Student: What surface does this minibinder cover on PERMA_0533, a nucleoid-associated protein from Hydrogenothermaceae?

Target: MFNLGNLGEMMKMMKSMQENIEKAKEELRKEEIVVEVGGGMVKVILNGLGEIKDVLIDKTLLTEDNHEILQDLLVAAFNEANRRTKEVMGEKMTQAAGLPSNIPGLGNLF

Starting binder: SREVERELERFLRAYFSRLDSILRRLARARRRAERRGAGEATPEDRAIIEELRRLLEEGFRRFDRLSRRYEAS

Predicted starting complex, target first:
Amino acid sequence: MFNLGNLGEMMKMMKSMQENIEKAKEELRKEEIVVEVGGGMVKVILNGLGEIKDVLIDKTLLTEDNHEILQDLLVAAFNEANRRTKEVMGEKMTQAAGLPSNIPGLGNLF
Amino acid sequence: SREVERELERFLRAYFSRLDSILRRLARARRRAERRGAGEATPEDRAIIEELRRLLEEGFRRFDRLSRRYEAS
């Protein structure tokens, strides 16, 4: 941020940063993330903003004998979905805001 | 007005200075974490990122308000 210039230049810089971040949010909203666990027996489909679109469960899990396995797989799927969302969001926001790349935790900027 | 212009300029200079400071602190925290083999976000990383989040959110809101006043004056 060295050598910022006059007011007009600083305003352009601020507006550009706002626009880049909003554009990144819209691109993330349109992205599709698919998380699979248990060999694909549970799938979670969500976007880059973490909005869950669908949950798909193999019908063989829909029994009383398998309810605990289903619960474990759902926990794993949701945790992985959260991790993937933060990773994707962090990469996109890093590019949009001109931030250093590969910084874990940047997915929490929203 | 000239008063609104000065207020907006002071705000923007302070804002970018703080942003630069936060980004430098984060870069240093990441170098330390990487030397220690930490691939995941550390508590230090998370604290600095939360500070960055607040700066971005507060800064955009205040910029919108001040810039509207500046353009109307």

Tutor: A largely hydrophobic one. The binder's two helices cover the target's methionine-rich helix around M10, M11, M14 and M17, and reach its tail around I103 to L109. All structures and binding effects here come from computation, not measurement.

Student: Before I order the binder swaps Y15F, S17A, G39P and G59S, do they hurt binding?

Tutor: No, they're predicted to be essentially neutral, so the template, our best design so far, stays. F15 meets target M14 and M17 without tyrosine's hydroxyl. The other positions make little or no contact.

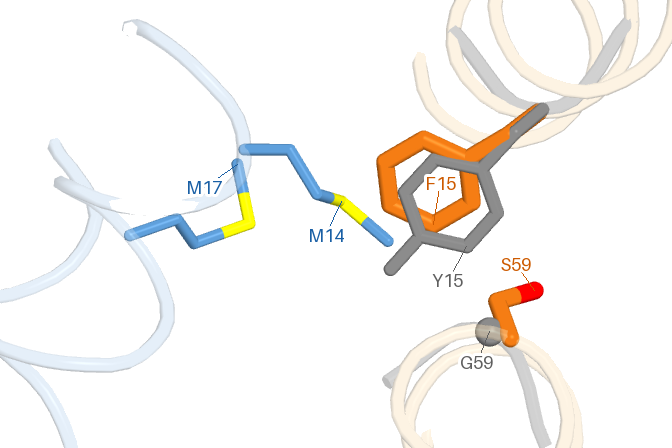
Y15F and G59S near target M14 and M17, with old side chains gray, new ones orange and target residues blue. Here and below, any dashes link polar atoms that lie close in one sampled model; the text follows the consensus of the predictions, so the two can differ.

Student: Do Y15F and R53Y undermine what the template does well?

Tutor: No, they keep pace in the prediction, and aren't kept. Position 53 trades target L109 for M93, while several tail contacts disappear, perhaps offsetting any gain.

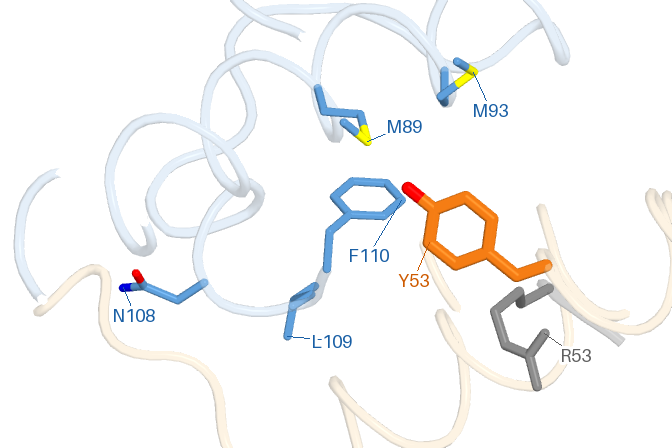
R53Y with target M89, M93 and L109.

Student: Do A27L, E40Y, A41S and F63Y improve recognition?

Tutor: Yes, predicted recognition improves, making this the template. Loop residue S41 adds a hydrogen bond to target P104's backbone, while L27 and Y40 only graze the target. Y63 keeps target M11 and M14 but loses K15 and Q18. No single swap can take the credit.

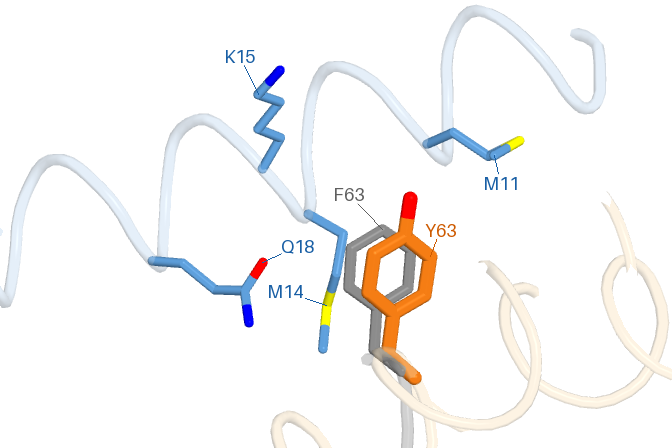
F63Y with target M11, M14, K15 and Q18.

Student: Would L52I, R53L, F60V and Y70I hurt binding?

Tutor: Yes, predicted binding suffers, and the pose shifts. On helix 2, F60 spans target M14, M17, Q18 and I21, whereas valine reaches only Q18. I70 loses target L7 and M11. Smaller branched side chains probably can't replace those rings.

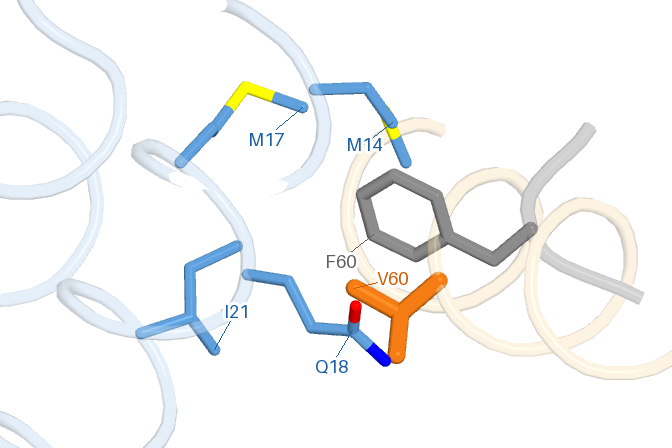
F60V with target M14, M17, Q18 and I21.

Student: Do R24F and D64T undermine the template?

Tutor: Yes, the model says they do. D64 hydrogen-bonds to target Q18, which the shorter reach of threonine's hydroxyl may not allow. F24 finds no steady partner.

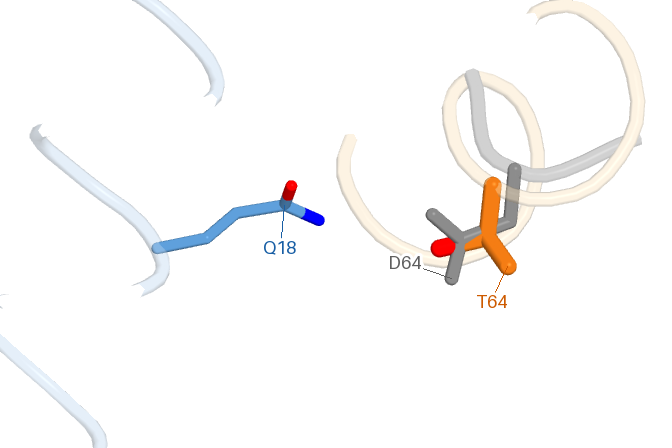
D64T beside target Q18.

Student: Is recognition better with Y15N, F16L, R30I and Y40F?

Tutor: No, it's predicted to be far worse, with no reliable pose. In the template, F16 on helix 1 nestles among target F2, L4 and several methionines. Shrinking it while making position 15 small and polar plausibly weakens that hydrophobic center.

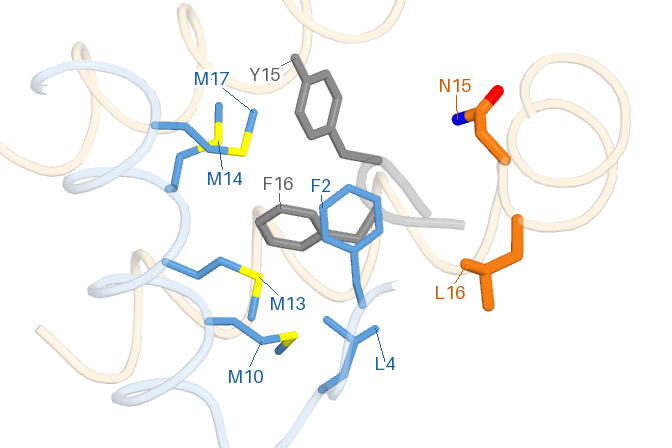
F16L and Y15N, laid onto the earlier pose, with target F2, L4, M13, M14 and M17.

Student: Would ordering E9D and R46Q cost me binding?

Tutor: No, the expected effect is about neutral, and the template stays. Either acid at position 9 only brushes target L7 and M10, and neither residue at 46 has a steady partner.

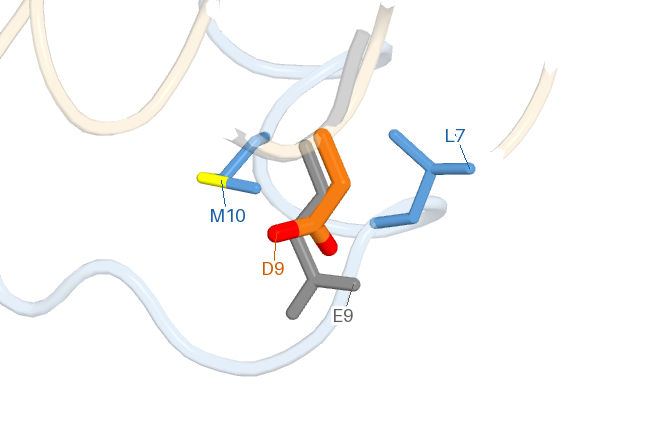
E9D near target L7 and M10.

Student: Do R13I, Y15E, F60W and Y63A undermine the template?

Tutor: Yes, severely: the prediction no longer settles on a pose. The template's R13 hydrogen-bonds to target G5's backbone, which isoleucine's side chain cannot do. Two rings against target M14 also go, and tryptophan may crowd position 60.

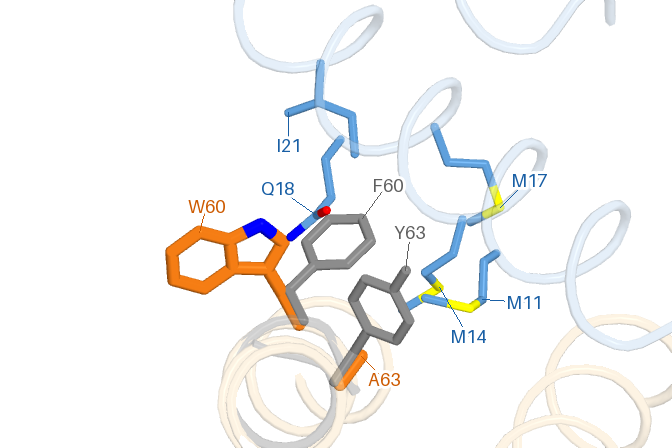
F60W and Y63A, laid onto the earlier pose, with target M11, M14, M17, Q18 and I21.

Student: Do R24V and E71P improve recognition?

Tutor: No, modelled recognition worsens. R24 and E71 only skim target M1 and M11, so contacts explain little. Proline may disturb the end of helix 2.

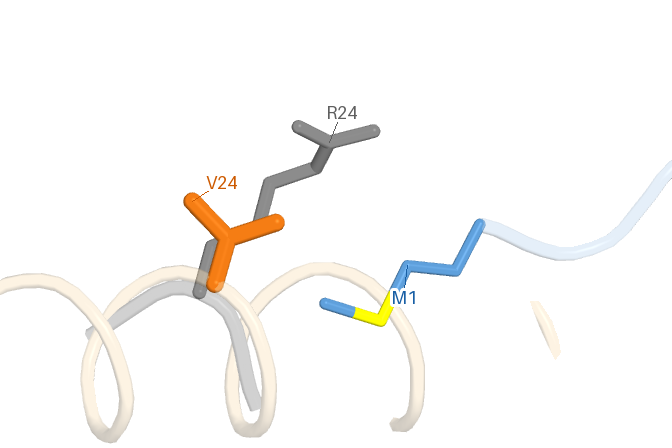
R24V near target M1.

Student: Do E9N, L23M, L27V and E71L hurt binding?

Tutor: Yes, computed binding drops. Position 23 leaves target M1 and F2 for L99 and P100, and S41 loses its packing against target P104. The hold on the target's two ends may be looser.

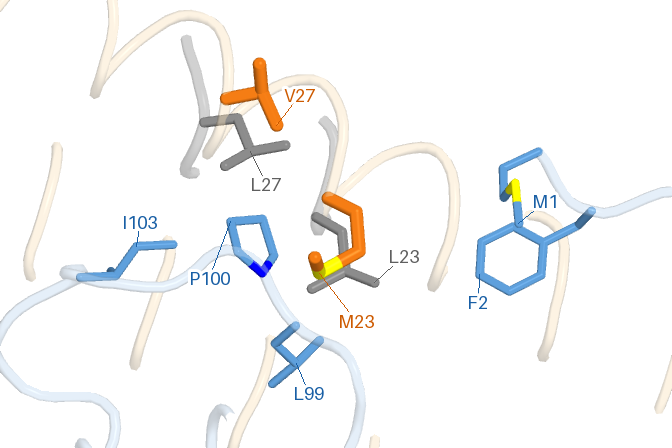
L23M and L27V with target M1, F2, L99, P100 and I103.

Student: Do E9D, Y15F, R30K and R53Y undermine the template?

Tutor: No, they're predicted to build on it, and all carry forward. The pose shifts: Y53 lies against target M89 and M93 and hydrogen-bonds to G90's backbone, suiting a ring with a polar tip. K30 meets target L109 and F110, where arginine met I103 and P104, and F15 adds target M17. Three of these swaps appeared in neutral steps, so R30K or the combination may matter.

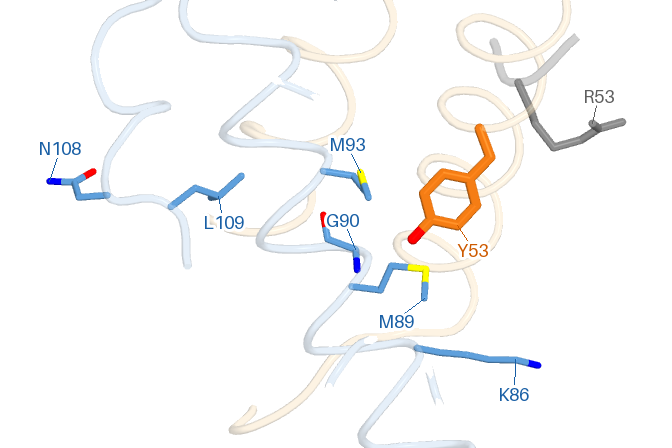
R53Y with target M89, G90 and M93.

Student: Do L12V, L19M, D20L and K30S improve recognition?

Tutor: No, predicted recognition falls sharply. V12 loses target M11, M19 loses target F2, and L20 drops the hydrogen bond to target M1's backbone. S30 no longer reaches the tail. Helix 1 seems to loosen along its length.

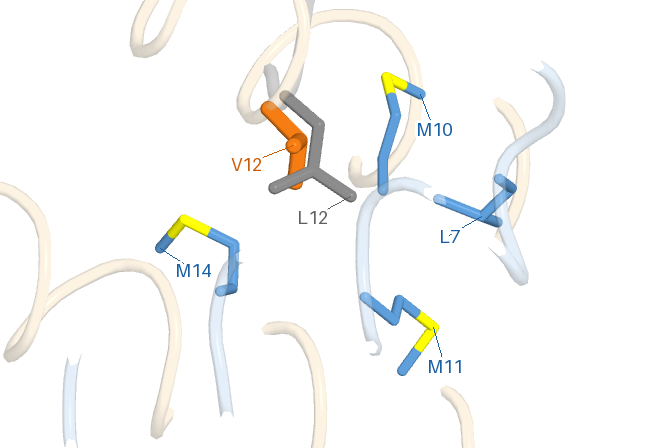
L12V with target L7, M10, M11 and M14.

Student: Before I order L8M, F16V, E34D and F60Y, do they hurt?

Tutor: Yes, predicted binding suffers badly, and no dependable pose emerges. Valine probably underfills F16's space among target F2, L4, M13, M14 and M17, while Y60 brings a hydroxyl to a mostly nonpolar patch. Their separate effects are unknown.

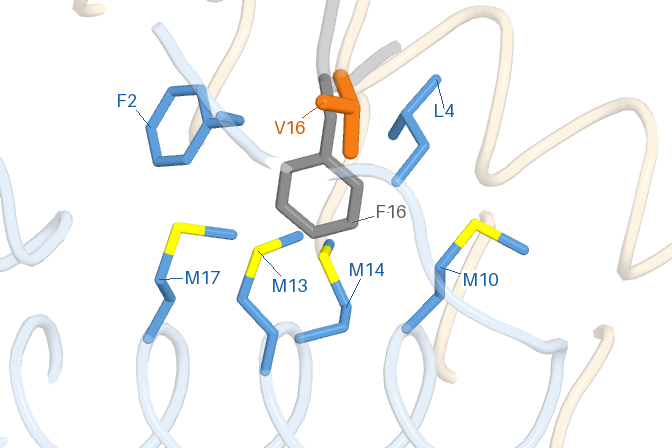
F16V with target F2, L4, M13, M14 and M17.

Student: Do L8Q, D20S, L27M and E34R undermine the template?

Tutor: No, they hold level in the model, and aren't adopted. M27 adds target I103 and L106, but Q8 and Y70 lose packing on target L7 and M11. The gains and losses may cancel.

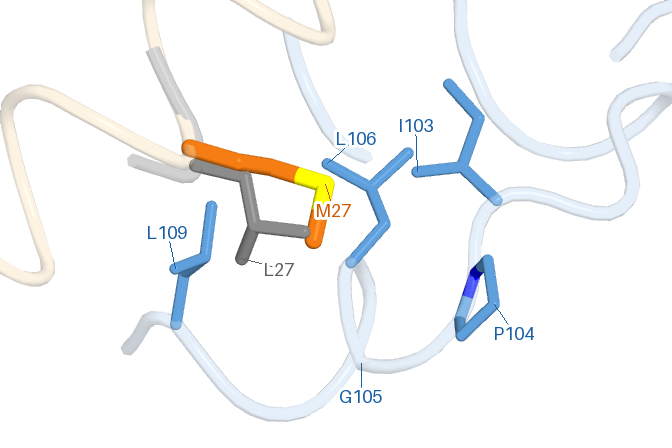
L27M with target I103, G105, L106 and L109.

Student: Do D45E and R46Q improve recognition?

Tutor: Yes, computed recognition improves, giving a new template. R46 sits near target K86, positive against positive, whereas neutral Q46 rests against it. Y40 gains target R83 and E87, including a hydrogen bond to R83. Relieved repulsion would explain why R46Q seemed neutral before the pose shifted, though E45, without steady contacts, could contribute.

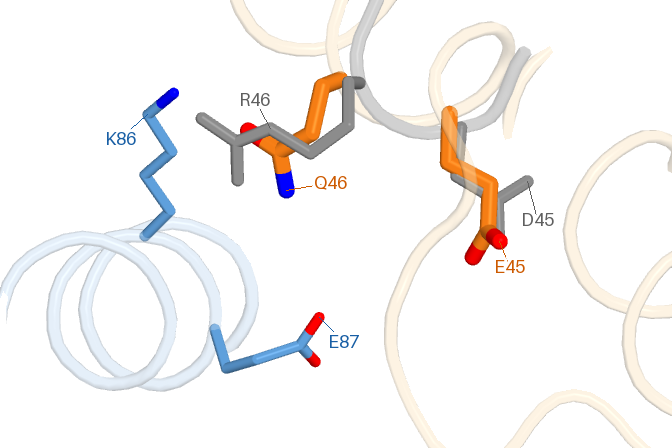
R46Q and D45E near target K86 and E87.

Student: Would F11W, F15Y, K30R and Y70M hurt binding?

Tutor: Yes, the predicted loss is large, and the pose moves. W11 packs against target M14, but Y15 loses M17, R30 trades F110 for G105, and M70 loses L7. Reverting positions 15 and 30 may undo the earlier arrangement.

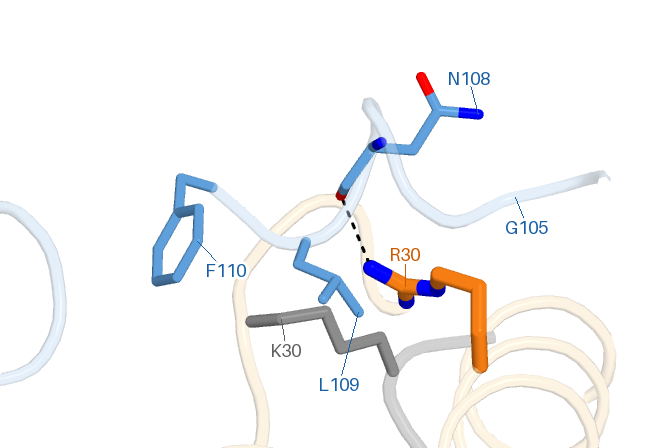
K30R with target G105, L109 and F110.

Student: Which design comes out best?

Tutor: The template made with D45E and R46Q, predicted to bind far better than the start: SREVERELDRFLRAFFSRLDSILRRLLRAKRRAERRGAGYSTPEEQAIIEELYRLLEEGFRRYDRLSRRYEAS

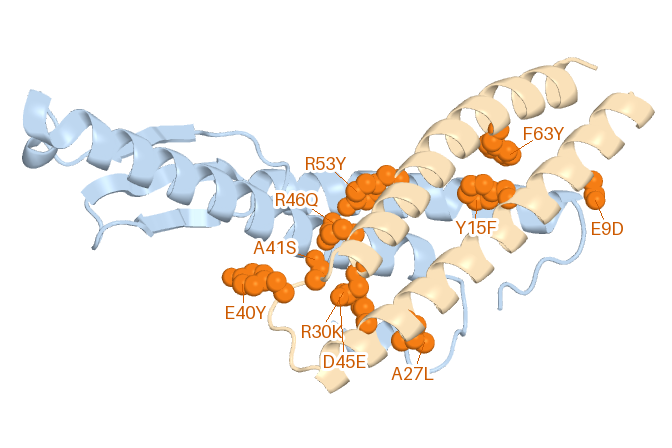
The final complex, target pale blue and binder pale orange, with side chains changed from the start as orange spheres.

Student: So what does this target want?

Tutor: The predictions favor broad hydrophobic cover of its methionine-rich helix: binder leucines at 12 and 19, phenylalanines at 15, 16 and 60, and tyrosines at 63 and 70. Around that, R13 and D64 supply hydrogen bonds, while L23, L27 and K30 hold the tail. Y40, S41, Q46 and Y53 engage the target's helix from R83 to M93.

They disfavor shrinking the central side chains, proline in helix 2 and probably positive charge facing target K86. Since the swaps come in groups, each preference remains an inference.